# Side-chain replacements in a minibinder against an archaeal EAL domain-containing protein

The target was an EAL domain-containing protein from Archaea.

Target sequence: MTVMGVRGCISDMGQFLGKVSAIEKRSSATVQFFRADRIFGAVHLESAAEKAIRAMESGRAMSRTLGMEIMLYAAAERQTSEALRKLGIAKGMTEMALVIVGSITGEEVLKALDLERDDSVLESGGKDYSIFGISQAEIDMIGEPKIPELVLERIAISELER

Starting binder sequence: MIELKKTDNGIHAYRNGEKVGILKIWDDDDNPGLKAYIRIRKDGKSVQVKTKKARPSEKEAIKELIELLKEKLKKADPKEKELIKIAIEVLEQV

Predicted complex (target, then binder):
């Protein structure tokens, strides 16, 4: 699997999602996008993707597609509408994260969608961790560099509650 | 020479025959008006800006992009300055 941060612009959501769907179909791959300002390190998406792949393989997935299952795990949600509200991309966004599962390369995806790789958008500093129920007191105790570990904890708790 | 080419994915900008970037203009979902975005890339480096407010016309959206780039220019290193100047040159031709 490939996890990366990207810069670009979604000026037309229907067109963008249509191009993503076309890539997925011709490559037999999953290409799932996320708003970067709510992703807390590459490990956040790597963990979510690993859990989603296992859920799909074991017949325990809550969604019909691997892309949405990754979205559910990454958001620590059990309902697709809530996961999309937390982590979904929107028109006008210029910084995004993506997960690729399959043989298509990150370079091929970036070229097809006219995006530029920039993994710095994955860095956790200065982001709104409160969407995962993480308190300032927790951050004060462990420090900002450890925020991804708290997000992983929330994902693990959510998985146990399935 | 700046050359502009409209595509289904935005307005592509070419400088001396080399693609250097993309300009996008779209209707804002939340407020009446237009937003705009430009990205310029050259020699492995890039700069991008997006408007903050929905503007009443393309001309006003482009004007805001230029203003944002001029502010970015004040803190830019030499390579960023080169890219910002190309971006402004592109925007002045639209």
């Amino acid at each position: 699997m490939t996890v990366m941060g990207v810069r670009g612009c979604i000026s037309d959501m229907g067109q963008f999602l249509g191009k993503v769907s076309a890539i997925e179909k011709r490559s037999s791959a999953t290409v799932q996008f996320f708003r970067a300002d709510r992703i807390f390190g590459a490990v956040h998406l790597e963990s979510a993707a690993e859990k989603a792949i296992r859920a799909m393989e074991s017949g325990r997935a809550m969604s019909r597609t691997l892309g949405m299952e990754i979205m559910l795990y990454a958001a620590a949600e059990r309902q697709t509408s809530e996961a999309l509200r937390k982590l979904g991309i929107a028109k006008g966004m210029t910084e995004m994260a993506l997960v690729i599962v399959g043989s298509i390369t990150g370079e091929e995806v970036l070229k097809a969608l006219d995006l530029e790789r920039d993994d710095s958008v994955l860095e956790s500093g200065g982001k709104d961790y409160s969407i995962f129920g993480i308190s300032q007191a927790e951050i004060d105790m462990i420090g900002e560099p450890k925020i991804p570990e708290l997000v992983l904890e929330r994902i693990a708790i959510s998985e146990l509650e399935r | 020479m700046i050359e502009l080419k409209k595509t289904d994915n935005g307005i592509h900008a070419y400088r001396n025959g080399e693609k250097v970037g993309i300009l996008k203009i779209w209707d804002d979902d939340d407020n009446p008006g237009l937003k705009a975005y430009i990205r310029i890339r050259k020699d492995g480096k890039s700069v991008q800006v997006k408007t903050k407010k929905a503007r009443p016309s393309e001309k006003e959206a482009i004007k805001e992009l230029i203003e944002l780039l001029k502010e970015k220019l004040k803190k830019a290193d030499p390579k960023e300055k080169e890219l910002i100047k190309i971006a402004i040159e592109v925007l002045e031709q639209v």

Every structure and binding outcome here came from prediction, not measurement.

Step 1. The binder replacements K24N, W26F and R41K made predicted binding stronger. The smaller ring of F26 covered the same target residues as tryptophan (C9, S11, K91 and G92), and K41 stayed against target E116. N24 still touched target S11 but lacked lysine's hydrogen bond to the C9 backbone. Target D114 gained contacts with binder N9 and I22 while losing its salt bridge to binder R39, which now lay against target E116. No single replacement could be credited, and all three entered the baseline, the best design so far.

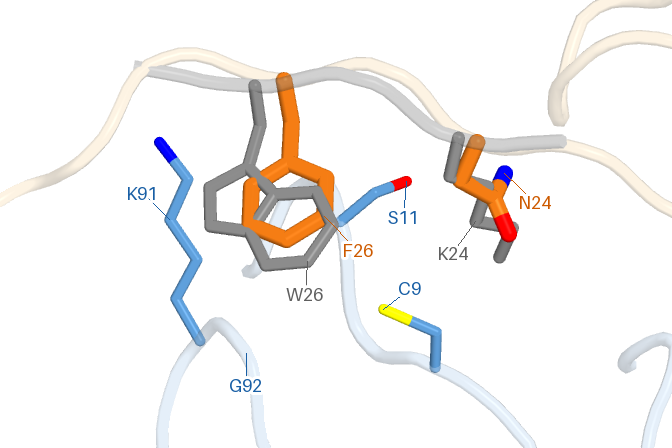
W26F and K24N beside target C9, S11, K91 and G92, with old side chains in gray, new ones in orange and target residues in blue. The close-ups each come from a single predicted structure, whose polar contacts are dashed; the text follows the consensus of the predictions, so the two can differ.

Step 2. With D27K, R39K and S46I, the design was a far poorer predicted binder and could not be placed reliably on the target. In the baseline, binder R39 had hydrogen-bonded to the backbone of target R7 and D114 and formed a salt bridge with E116, while binder S46 had hydrogen-bonded to target R7 and E116. Lysine lacks arginine's broad array of donors and isoleucine has no hydroxyl, so this polar network may have come apart.

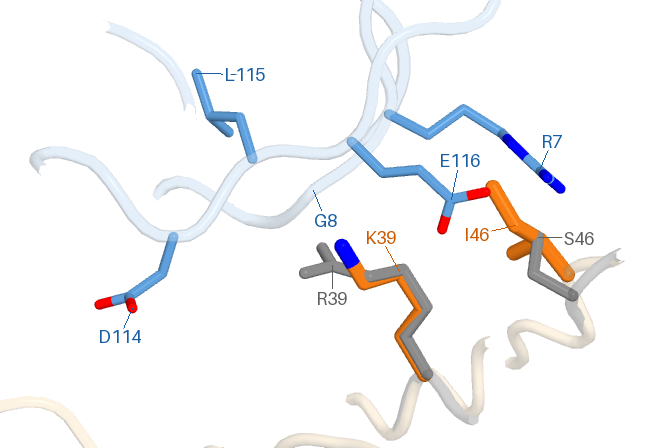
R39K and S46I laid onto the baseline pose, near target R7, D114 and E116.

Step 3. H12K, N24Q and R55Y were predicted to improve binding. Binder H12 had only grazed target D114, whereas K12 formed a salt bridge with it. Q24, a methylene longer than asparagine, hydrogen-bonded to target S11 and the C9 backbone. Binder N9 also gained a bond to target S11, although binder R39 lost its bond to the target R7 backbone. Loop position 55 made no lasting contact before or after, so the gain probably arose at the other two sites. All three replacements were carried forward.

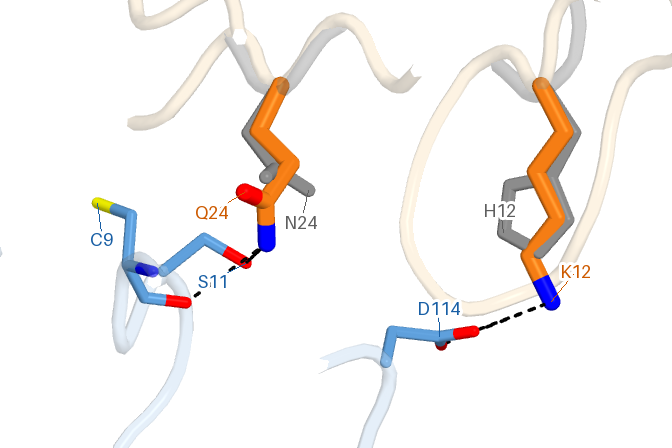
N24Q and H12K with target C9, S11 and D114.

Step 4. After R39K and K50Y, the modelled interaction got much weaker, and no dependable complex emerged. Binder K50 had rested against target T94 and donated a hydrogen bond to the G92 backbone, a geometry that a rigid tyrosine might not reproduce. Lysine at 39 preserved the charge but perhaps not arginine's simultaneous hold on target E116 and the D114 backbone. The baseline stood.

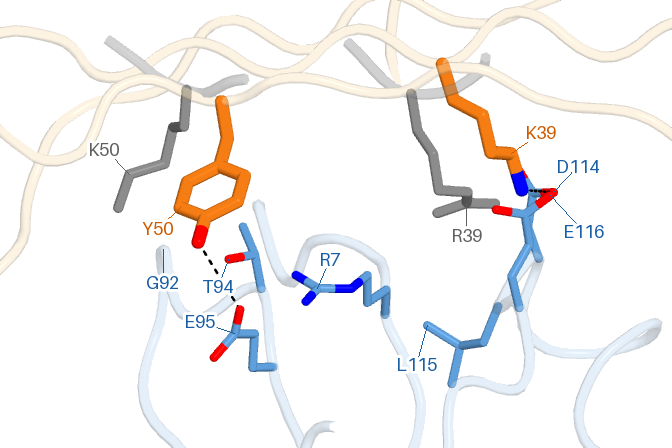
R39K and K50Y near target G92, T94, D114 and E116.

Step 5. Combining F26P, R39G and K41H left predicted binding far weaker, with the binder's position uncertain. The replacements removed the ring that had covered target C9, S11, K91 and G92, along with the basic side chains paired with target E116. Proline and glycine are also poor strand formers, so the binder's sheet itself may have suffered. None was kept.

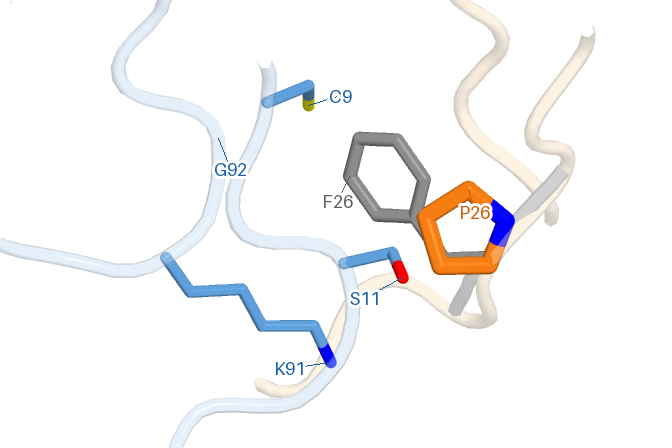
F26P superimposed on the baseline pose, with target C9, S11, K91 and G92.

Step 6. N9K, I22H and S46D were predicted to impair binding severely. The resulting complex was too uncertain to read, leaving only the old contacts as a guide. Binder N9 had hydrogen-bonded to target S11 and D114, and binder I22 had leaned on that same aspartate, while binder S46 by now hardly reached the target. A long lysine may have fitted badly where a short amide had linked neighboring groups, and D46 may have been repelled by target E116.

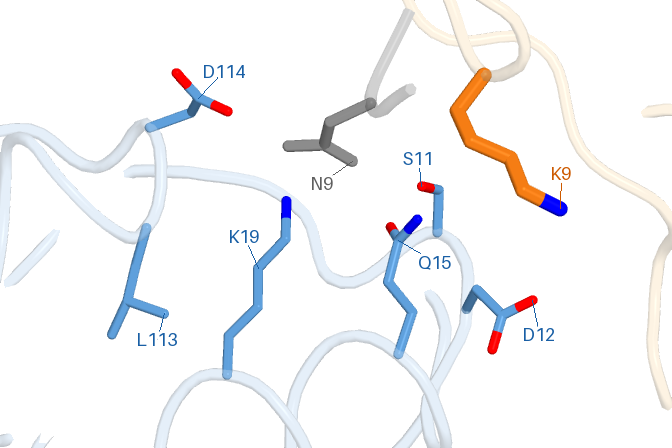
N9K laid onto the baseline pose, near target S11, Q15 and D114.

Step 7. The variant carrying N9D, D29Q and R39K was a much poorer predicted binder, without a trustworthy binding mode. Binder D9 put a negative charge where asparagine had bonded to the acidic target D114, and binder Q29 removed the charge that had paired with target K91. R39K had now accompanied three large losses, which cast suspicion on lysine there, although it had never been introduced alone.

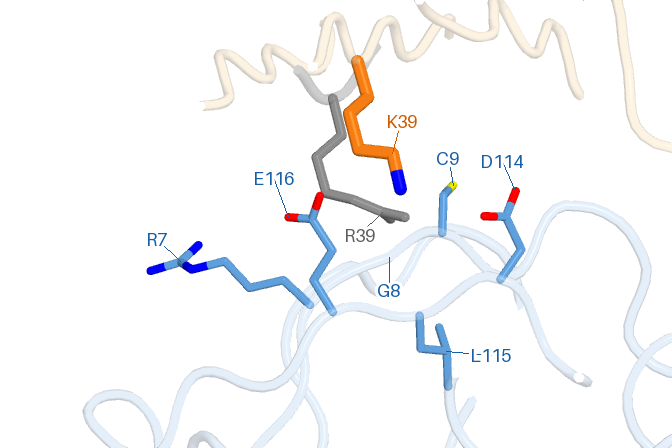
R39K among target R7, G8, D114, L115 and E116.

Step 8. K12L, Q24N and R39E greatly weakened the modelled interaction, and the docking became unreliable. Leucine could not continue binder K12's salt bridge to target D114, and asparagine at 24 had earlier lacked glutamine's hydrogen bonds to target C9 and S11. Glutamate at 39 would have faced target D114 and E116, making charge repulsion a plausible further cost.

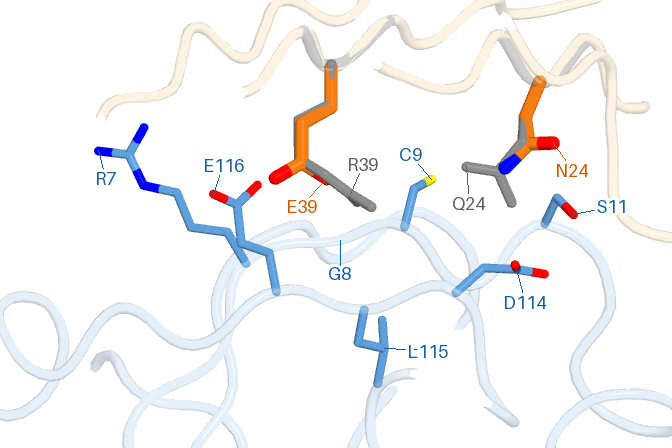
R39E and Q24N overlaid on the baseline pose, with target C9, S11, D114 and E116.

Step 9. When D8G, F26I and R39L were introduced, predicted binding was far weaker and no clear arrangement of the partners was found. Binder D8 had formed a salt bridge with K19 in a target helix, which glycine could not supply. Isoleucine at 26 lacked phenylalanine's flat face, and leucine at 39 lacked arginine's polar end. Any of these losses could have contributed.

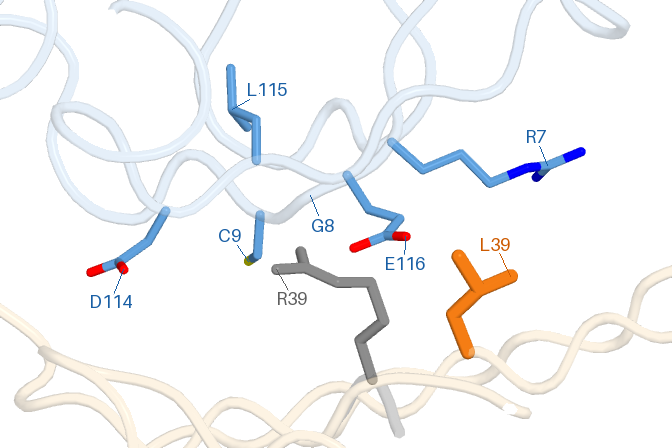
R39L beside target R7, G8, L115 and E116.

Step 10. Y37R, R39I and K41Q, all on the binder's fourth strand, gave a far poorer predicted binder whose placement was unresolved. Binder Y37 had lain over target G8, C9 and T94, a small uncharged patch that probably suited a ring better than a flexible cation. The other replacements removed the positive partners of target E116. The baseline remained the design from step 3.

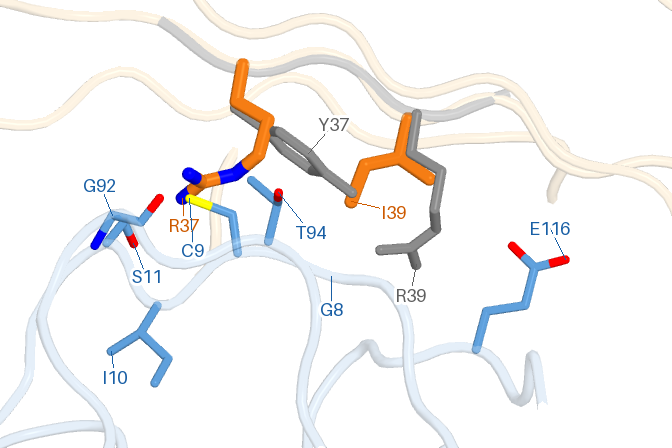
R39I and Y37R laid onto the baseline pose, near target G8, C9, T94 and E116.

Step 11. The pair F26K and Y37E was predicted to impair binding greatly and yielded no credible complex. The binder's rings at 26 and 37 had both touched target C9 and together covered the loop surface from G8 and S11 across to K91, G92 and T94. Charged groups are costly to withdraw from water, which may explain why they served poorly on this mostly neutral surface.

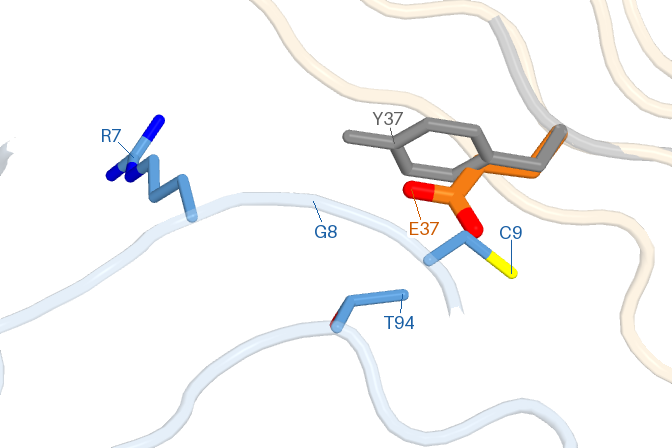
Y37E superimposed on the baseline pose, with target R7, G8, C9 and T94.

Step 12. With F26D and S46E, the modelled interaction again got much weaker, and its geometry was left in doubt. A short, charged aspartate was unlikely to cover target C9, S11, K91 and G92 as phenylalanine had. Because binder S46 had only brushed target R7 and E116, loss of the ring seemed the likelier cause, though an added acid near E116 could also have mattered.

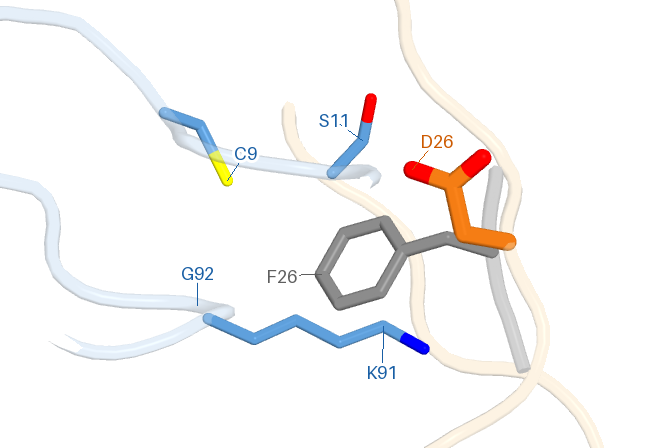
F26D overlaid on the baseline pose, beside target C9, S11, K91 and G92.

Step 13. R39S and K50R made predicted binding far weaker. Binder R50 reproduced lysine's contacts with target T94 and the G92 backbone. Binder S39, however, kept no persistent contact with the target, giving up arginine's bonds to E116 and the D114 backbone, and binder N9 lost its hydrogen bond to target S11. The pattern suggested that serine was too short to fill position 39.

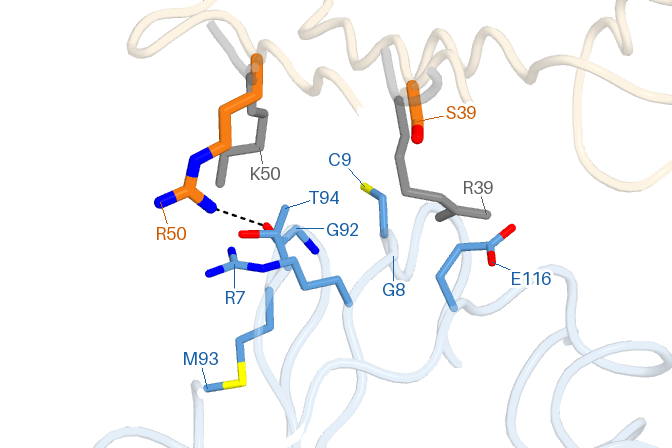
R39S and K50R with target R7, G8, G92, T94 and E116.

Step 14. The binder replacements K19R, K41R and Q48E left predicted binding essentially unchanged. The arginines at 19 and 41 preserved the salt bridges to target D114 and E116, respectively, suggesting that either basic residue could serve. Binder E48 gained a salt bridge to target R7 but lost glutamine's hydrogen bond to the T94 backbone, possibly an even exchange. The replacements were not adopted.

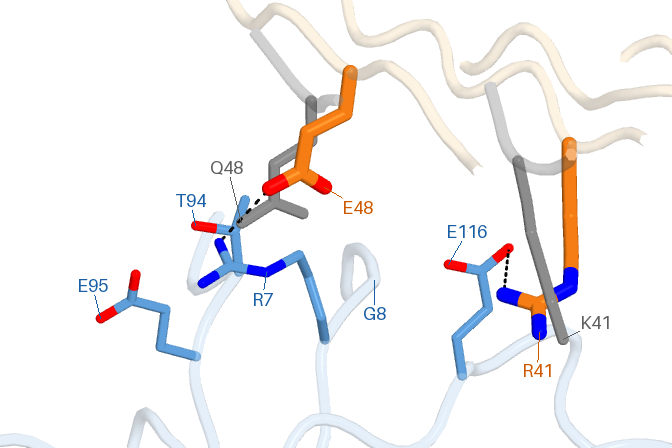
Q48E and K41R near target R7, T94 and E116.

Step 15. Y37H and R39M produced a better predicted binder. Methionine gave up arginine's polar bonds and instead nestled against target R7, G8, L115 and E116. Binder H37 still covered target G8 and C9 but no longer reached T94. New hydrogen bonds joined the binder S46 backbone to target R7 and binder Q48 to the target G8 backbone, while binder Q24 lost its bond to target S11. A long, unbranched, nonpolar chain beside a smaller ring may have let the sheet settle more snugly. Leucine and isoleucine at 39 had accompanied losses, perhaps because of their branching or the replacements made with them. H37 and M39 entered the baseline together, their separate contributions unknown.

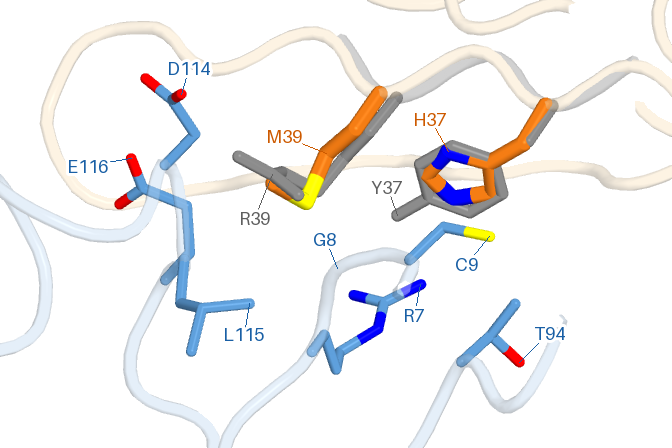
R39M and Y37H among target R7, G8, C9, T94, L115 and E116.

Step 16. Following D29P, H37Y and Q48H, the modelled interaction got far weaker. Binder P29 lost the salt bridge to target K91, although binder D27 formed one instead. Binder H48 hydrogen-bonded to target R7 but lacked glutamine's bonds to the backbone of G8 and T94, while the restored Y37 regained contact with target T94. Farther away, binder D8 lost its bond to target Q15, and binder N9 and Q24 lost contacts with target S11, hinting at a shift across the interface. The baseline was retained.

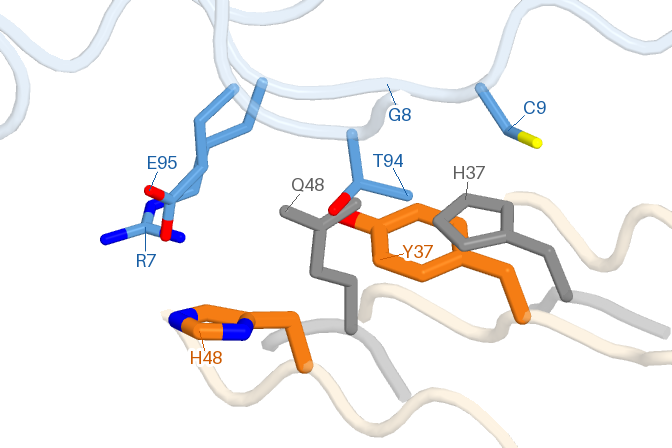
H37Y and Q48H beside target R7, G8, C9 and T94.

Step 17. D8T, D27S and K41H were predicted to impair binding sharply, leaving no well-defined complex. Threonine removed binder D8's charge opposite target K19, and histidine, mostly neutral at physiological pH, was probably a poor substitute for lysine opposite target E116. Binder D27 had bonded to target K91 through its backbone, so the contacts did not explain any effect of serine there.

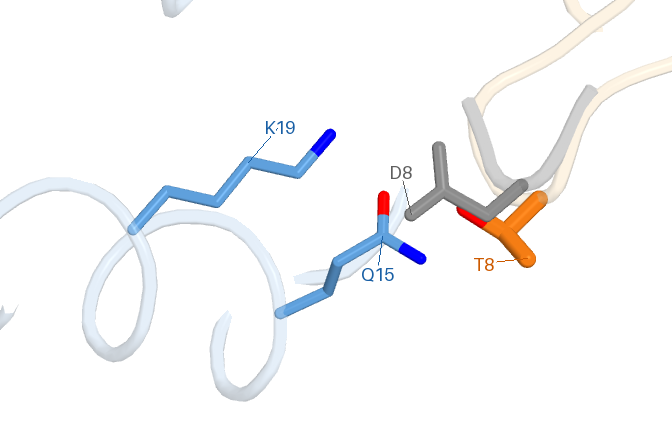
D8T laid onto the baseline pose, with target Q15 and K19.

The best design overall was the baseline from step 15, a far better predicted binder than the start, with a confidently modelled interface. It carried H12K, K24Q, W26F, Y37H, R39M, R41K and R55Y.

Final binder sequence: MIELKKTDNGIKAYRNGEKVGILQIFDDDDNPGLKAHIMIKKDGKSVQVKTKKAYPSEKEAIKELIELLKEKLKKADPKEKELIKIAIEVLEQV

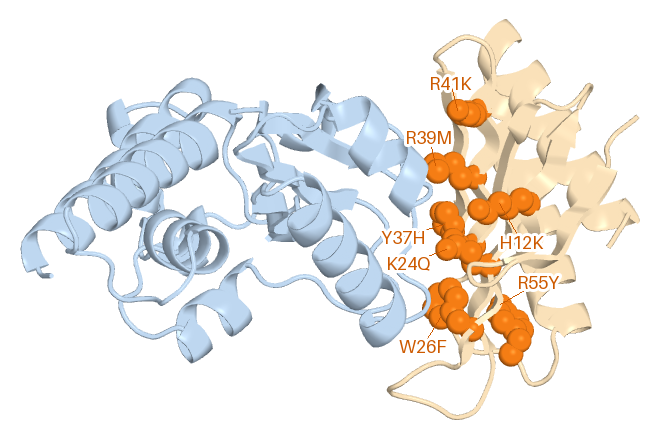
The whole final complex, with the target in pale blue, the binder in pale orange and side chains that differ from the start as orange spheres.

For this target, the predictions favored a binder sheet with an uncharged center laid across the target's loops. That center was best served by an aromatic ring at binder 26 over target C9, S11, K91 and G92, and by histidine at 37 paired with methionine at 39 over target R7, G8, C9, L115 and E116. Arginine at 39, beside tyrosine at 37, was a workable but less favored alternative. Around the center, the polar binder residues N9, Q24, S46, Q48 and K50 supplied hydrogen bonds, often to the target's backbone.

At the rim, the predictions favored complementary charges: basic side chains at binder 12 and 19 for target D114 and at binder 41 for target E116, with acids at binder 8 and 29 for target K19 and K91. Since replacements always came in groups, the cautions rest on patterns among the poorer predicted binders. These argued against charged or non-aromatic residues at 26 and 37, against small, branched or acidic residues or lysine at 39, against proline or glycine in the contacting strands, and against neutralizing the rim's salt bridges.